# Questions for a Two-Helix Binder Against a TetR-Family Regulator

The target is a putative TetR family transcriptional regulator from Austwickia.

Target sequence: MPKIQAPTVAEHRAMRRRAVVDNAVSLLVESGPAALTPAAVAKMTGLARTSVYQYFPTGGDLLGAAFEELLRGCRRDLDEALAQAGDDIDARIDAYVRTTLIAARRGHRPTLLAGVEPPPSCRERLRELHREIARPLRDIVVDTGVEDVDTVTALVEGTVHGAVTLLERGVPLEEVVGRTVVFLRRALAV

Starting binder, the first template: DDDEEEENIEEMLRVLYAFLEEIIDAFRNAESPTEAVMYRIEIRIVMRFIMDLLEARERAREQQ

The two are predicted to dock like this:
Amino acid sequence: MPKIQAPTVAEHRAMRRRAVVDNAVSLLVESGPAALTPAAVAKMTGLARTSVYQYFPTGGDLLGAAFEELLRGCRRDLDEALAQAGDDIDARIDAYVRTTLIAARRGHRPTLLAGVEPPPSCRERLRELHREIARPLRDIVVDTGVEDVDTVTALVEGTVHGAVTLLERGVPLEEVVGRTVVFLRRALAV
Amino acid sequence: DDDEEEENIEEMLRVLYAFLEEIIDAFRNAESPTEAVMYRIEIRIVMRFIMDLLEARERAREQQ
């Protein structure tokens, strides 16, 4: 049987840093970025505040690390779902819808403030990016063989947006995914 | 301290704007449909957090 070794000092430091980041991700998802401070994470982890400050001196440092780890998690979830879907178009639709709705739930808080807008420079960049982001979904729509790919892609995006709204109203995730996928499969059948 | 809270929110906004720019660049260079879908999800998340921080900043300013 292999001998169990005690972790080195470097391994202990890495483990503690990872624990801080994992709890910061939980706080970010549950309470949003404004709640993310070294003091709040210290309280959640039971670590001394000085230990958390050694890893992450500011809320911005914590946010950067937590956000990067949140994105890695989303990437892993999508990669796994698409790998399981393979080349089957219907399975790819399911993977896309499910992963998008799970991600929306993770990054979503029920905070509604009418008229909140990004800064003007960010707004124009986001508009251009939205047009470019539609390309992966567009590729799926092309593979279905439907006519007027641009219009159909926009309708699929609108449908997924409506599905997010149902999640916000408290409809269970599996029900929303199931109904959305059935709707889209019917709409995209040729 | 209200000044400290607003300064912290501004720092977090700068971090998220930097992430947004990085992710936009990565999206433009995506090599597969899978990568492009992941970057779209990431942008959506960043945008939501930016909106949450802008809302928090407005609340902090109203309390002043």

Every structure and outcome below is computed, not measured: each is a prediction of binding that rests on how a model scores the interface.

## 1. I43Y

I43 sits on the binder's second helix, its greasy side chain resting against the target's L129. Tyrosine is larger, aromatic, and carries a polar hydroxyl. Does this spot have a use for all that?

Prediction: I43Y is predicted to be harmful, and the template keeps I43. The model gives no reliable placement for Y43, so the contacts cannot say why. One plausible inference is that the extra bulk fits poorly where a compact side chain sat.

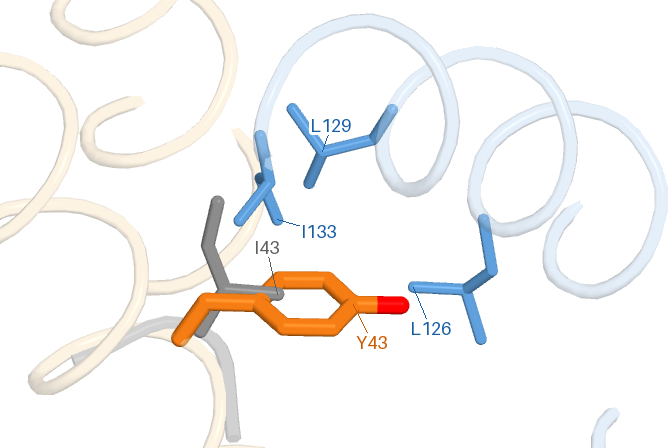
I43Y laid onto the earlier design's pose, near the target's L126, L129 and I133; the old side chain is gray, the new one orange and the target's residues blue. These views use one predicted model apiece and draw its polar contacts as dashes; only those that persist from model to model count as bonds in the text.

## 2. R59E

R59 lies near the far end of helix 2 and has no lasting contact with the target. What happens when its positive charge becomes a negative one?

Prediction: the reversal is predicted to be harmless, with no real change in either direction, and R59 stays. E59 finds no steady partner either, which probably explains why its charge matters so little.

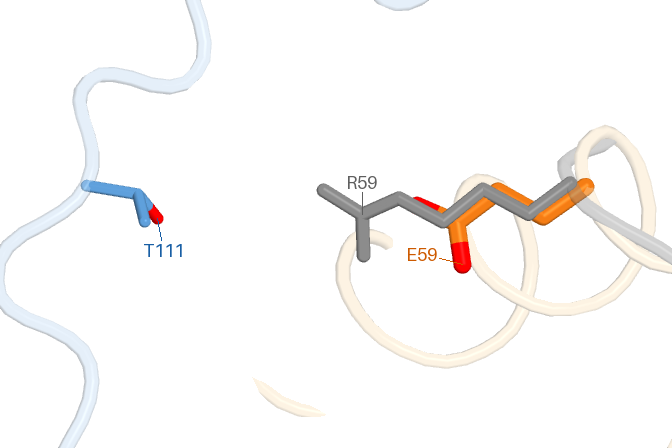
R59E, with the target's T111.

## 3. M38R

M38, early in helix 2, lies against the target's C74, R75 and L78. Arginine is longer and positively charged, and one of those neighbors is itself an arginine. Is that a clash of charges or an opportunity?

Prediction: M38R is predicted to be very helpful, and R38 joins the template. The new side chain keeps its contact with R75 and L78 and forms a salt bridge with the target's D79. That pairing of opposite charges is the likely reason, though small shifts elsewhere, such as I41 reaching L78 and T99, may contribute.

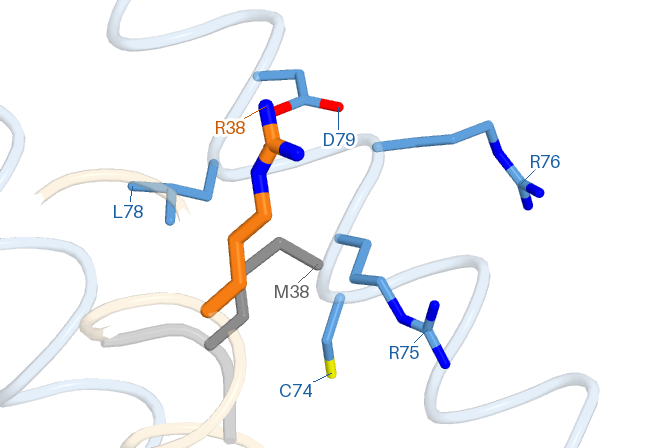
M38R, with the target's C74, R75, R76, L78 and D79.

## 4. R48G

R48, midway along helix 2, touches the target's G107. Glycine has no side chain at all, and it tends to loosen helices. Can the binder afford the loss?

Prediction: the edit is predicted to be helpful, by a clear margin, and G48 is carried forward. Only a faint contact with the target's G107 and H108 remains. Perhaps a long, charged side chain was poorly suited to this spot, but the contacts do not settle it: Y17, D25 and R40 gain partners on the target while V37 loses Y96.

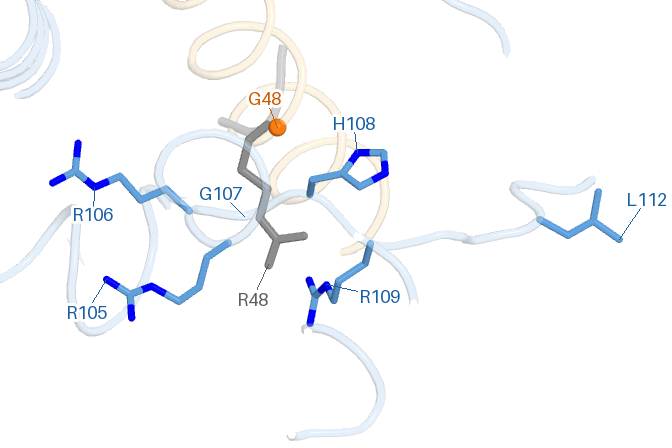
R48G, with the target's R105, R106, G107, H108, R109 and L112.

## 5. D52R

D52, further along helix 2, rests on the target's P33 and forms a salt bridge with the target's R109. Arginine could reach further, but with the opposite charge. Which counts for more?

Prediction: D52R is predicted to be very harmful, so D52 stays. R52 is not short of contacts: it hydrogen-bonds to H108 and to the backbone of S31 on the target, and still touches P33. The likely trouble is a positive charge placed in the neighborhood of the target's positive R109.

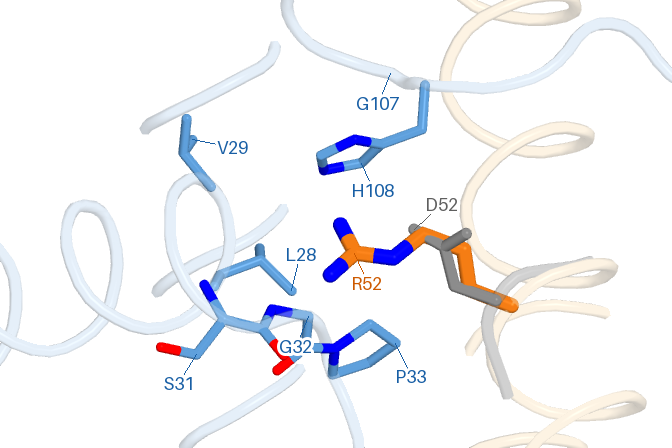
D52R, with the target's L28, V29, S31, G32, P33, G107 and H108.

## 6. I41M

I41, on helix 2, nestles against the target's L78 and T99. Methionine is also greasy, but longer, more flexible and unbranched. Would that shape serve better here?

Prediction: I41M is predicted to be helpful, again plainly so, and M41 enters the template. It gives up L78 but keeps T99 and adds the target's C74, I102 and A103. A slimmer, more supple chain probably reaches deeper among these residues. V37 also gains A95 and Y96, while Y17 loses its contacts with P119 and C122.

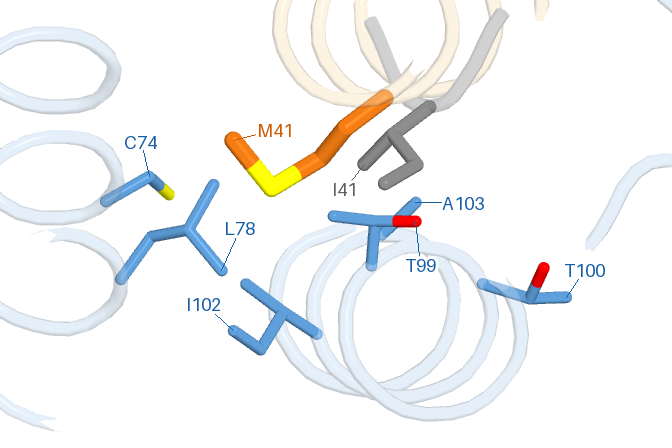
I41M, with the target's C74, L78, T99, T100, I102 and A103.

## 7. M47L

M47, on helix 2, leans on the target's L129. Leucine is similarly greasy but shorter and branched. Does the shape matter here too?

Prediction: M47L is predicted to be harmless, leaving the design about where it was, and M47 is kept. L47 touches both L126 and L129 on the target, while L20 lets go of L129. The likely reading is that either greasy side chain suits this oily patch.

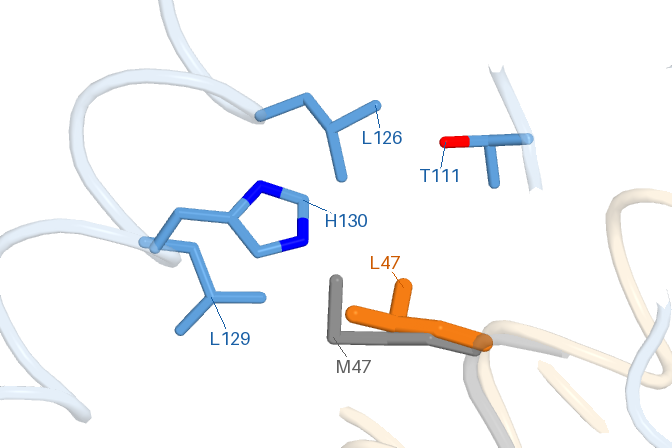
M47L, with the target's T111, L126, L129 and H130.

## 8. R59K

Back to R59, still without a steady contact. Lysine keeps the positive charge on a different side chain. Is there anything here for it to find?

Prediction: the swap is predicted to be neutral, and R59 remains. K59 makes no lasting contact with the target, so there is little for the edit to improve or spoil. M51 loses its touch on the target's P119, at no visible cost.

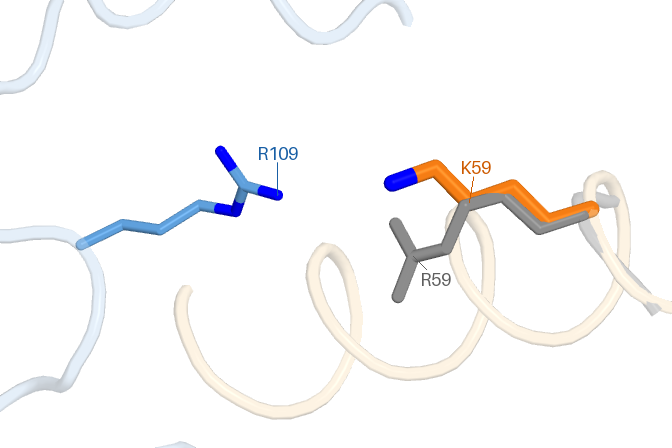
R59K, with the target's R109.

## 9. R38E

In the current template, R38 rests on the target's L78 but sits close to the like-charged R75. Glutamate would turn that repulsion into attraction. Is this the better charge?

Prediction: R38E is predicted to be very harmful, and R38 stays. E38 does form the salt bridge with R75, yet it also sits near the target's D79, which shares its negative charge. That repulsion is a likely cause, but not a proven one, because the whole binder settles differently and several contacts change.

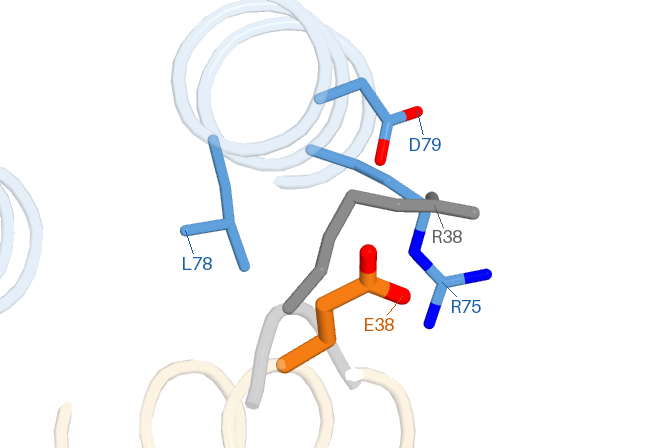
R38E, with the target's R75, L78 and D79.

## 10. R59M

R59 once more, with no partner on the target. Methionine drops the charge altogether. Will a greasy side chain find something to hold?

Prediction: R59M is predicted to be harmless, neither better nor worse, and the template is unchanged. M59 also finds no steady contact. The position most likely lies outside the working interface.

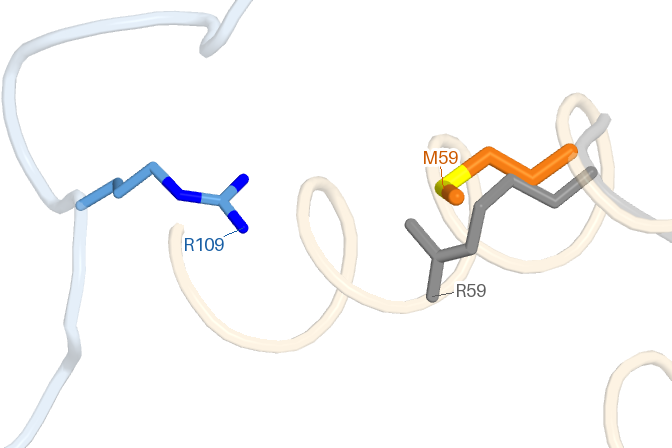
R59M, with the target's R109.

## 11. M51L

M51, on helix 2, touches the target's P118 and P119. Would leucine, more compact and branched, hold this proline-rich edge as well?

Prediction: the edit is predicted to make no real difference, and M51 stays. L51 keeps P118 and exchanges P119 for the target's L126. One greasy contact replaces another, which probably accounts for the even result.

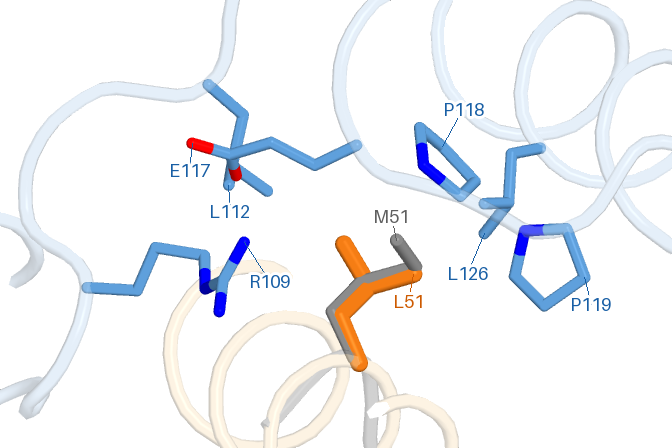
M51L, with the target's R109, L112, E117, P118, P119 and L126.

## 12. M41F

M41 now touches the target's C74, T99, I102 and A103. Phenylalanine is greasy as well, but it is a rigid ring. Does the pocket accept it?

Prediction: M41F is predicted to be very harmful, so M41 is retained. F41 still meets C74, T99 and A103 and adds L78, so the contact list alone does not show a problem. A stiff ring may fit less well than a flexible chain, and its neighbor V37 loses A95, T99 and P136 on the target.

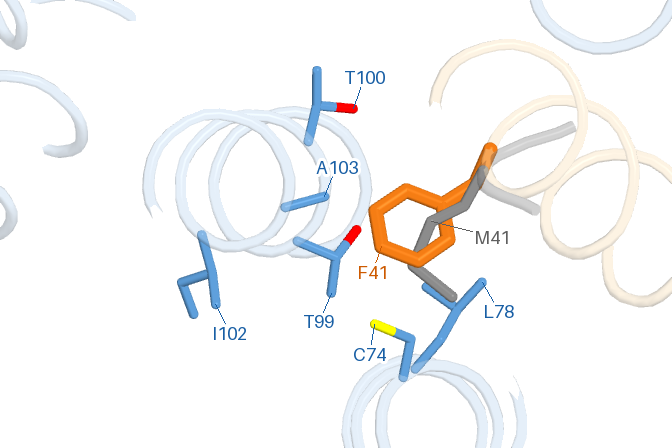
M41F, with the target's C74, L78, T99, T100, I102 and A103.

## 13. E11L

E11, on helix 1, hydrogen-bonds to the target's T58 and lies against G60. Leucine cannot make that hydrogen bond with its side chain. How much is the bond worth?

Prediction: little, it seems, as E11L is predicted to be harmless. E11 stays in the template. L11 rests on both T58 and G60, and this greasy contact perhaps makes up for the missing polar one.

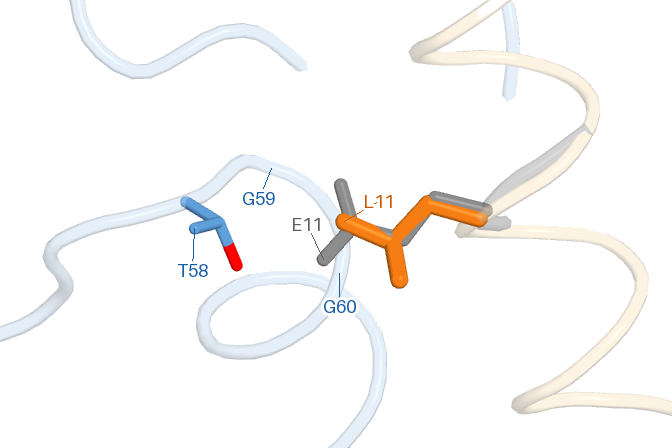
E11L, with the target's T58, G59 and G60.

## 14. D52N

D52 touches the target's P33, hydrogen-bonds to H108 and forms a salt bridge with R109. Asparagine is nearly the same size but uncharged. Is the negative charge essential?

Prediction: apparently not, since D52N is predicted to be neutral; D52 is kept. N52 loses the salt bridge but touches G32, P33 and H108 and hydrogen-bonds to the backbone of A34, all on the target. These polar and close contacts probably compensate.

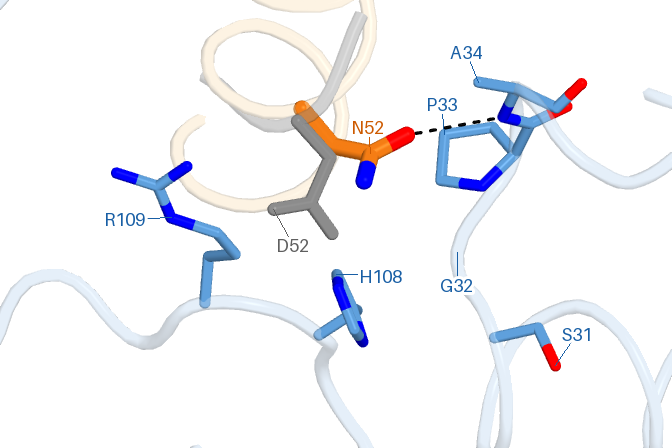
D52N, with the target's S31, G32, P33, A34, H108 and R109.

## 15. E42D

E42, on helix 2, touches the target's L71 and forms a salt bridge with R75. Aspartate has the same charge on a side chain one carbon shorter. Can so small an edit matter?

Prediction: E42D is predicted to be very harmful, and E42 stays. D42 keeps both L71 and the salt bridge, so charge is not what is missing. The shorter reach may pull the binder out of place: its pose shifts, and V37 loses A95, T99 and P136 on the target.

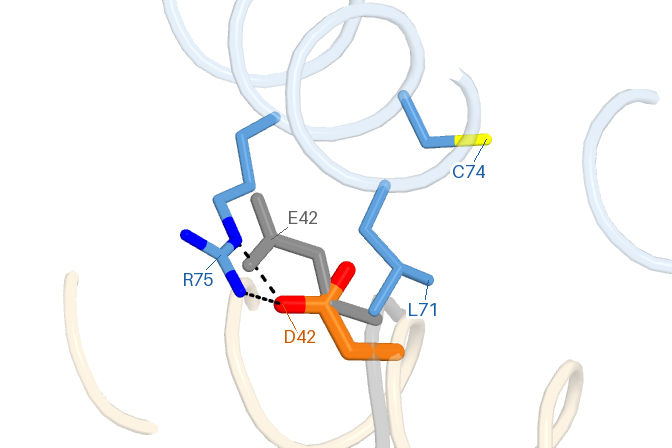
E42D, with the target's L71, C74 and R75.

## 16. F49L

F49, on helix 2, is surrounded by the target's L28, P33, F67, L70, G107 and H108. Leucine is smaller and has no ring. What does the interface lose?

Prediction: contacts, but not predicted binding, because F49L is predicted to be harmless. F49 remains. L49 keeps L28, P33 and F67, and the binder's I23 and F19 gain contacts with F67 and E68. Those small adjustments may offset the lost ring.

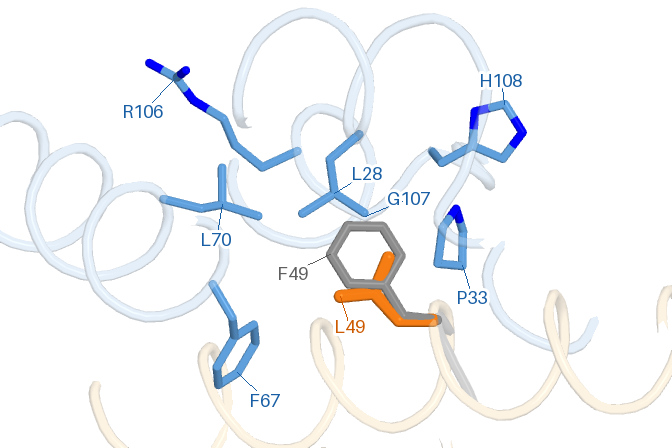
F49L, with the target's L28, P33, F67, L70, R106, G107 and H108.

## The final design

The best design carries M38R + R48G + I41M, and together these edits are predicted to be very helpful compared with the starting binder.

Final sequence: DDDEEEENIEEMLRVLYAFLEEIIDAFRNAESPTEAVRYRMEIRIVMGFIMDLLEARERAREQQ

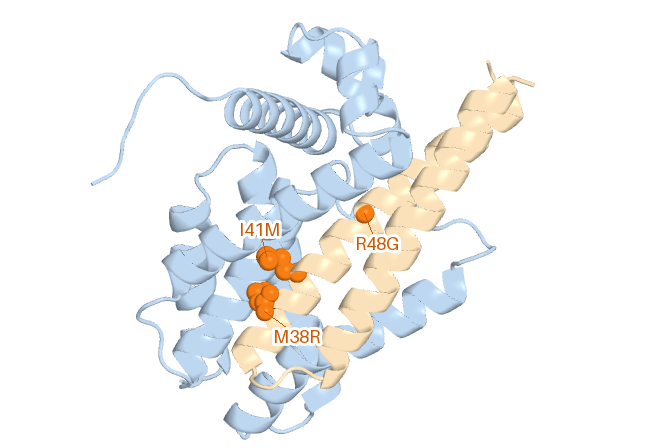
The whole final complex, target pale blue and binder pale orange, with the side chains at M38R, I41M and R48G as orange spheres.

## What this target wants from a binder

The predictions place the most sensitive positions early in helix 2. Position 38 favors a positive side chain near the target's D79, over either methionine or glutamate. Position 41 favors slim, flexible methionine among C74, T99, I102 and A103; isoleucine is predicted to be weaker and phenylalanine much weaker. Position 42 favors the full length of glutamate beside R75, as aspartate falls well short even with its salt bridge intact. Position 43 favors isoleucine over tyrosine against L129.

Further along, position 52 accepts aspartate or asparagine near H108 and R109, but not arginine. Position 48 favors glycine over arginine, the only two residues compared there, for reasons that remain unclear.

Other positions are more forgiving. Greasy side chains suit 47, 51 and 49, where leucine does as well as the original methionine or phenylalanine. Position 11 tolerates glutamate or leucine, and position 59 is indifferent to everything tried.

What to avoid, then, is a charge facing its like without a compensating partner, a rigid ring at 41 or 43, and a shortened acid at 42. A longer contact list is no guarantee: D52R gains hydrogen bonds and R38E gains a salt bridge, yet both are predicted to weaken binding badly.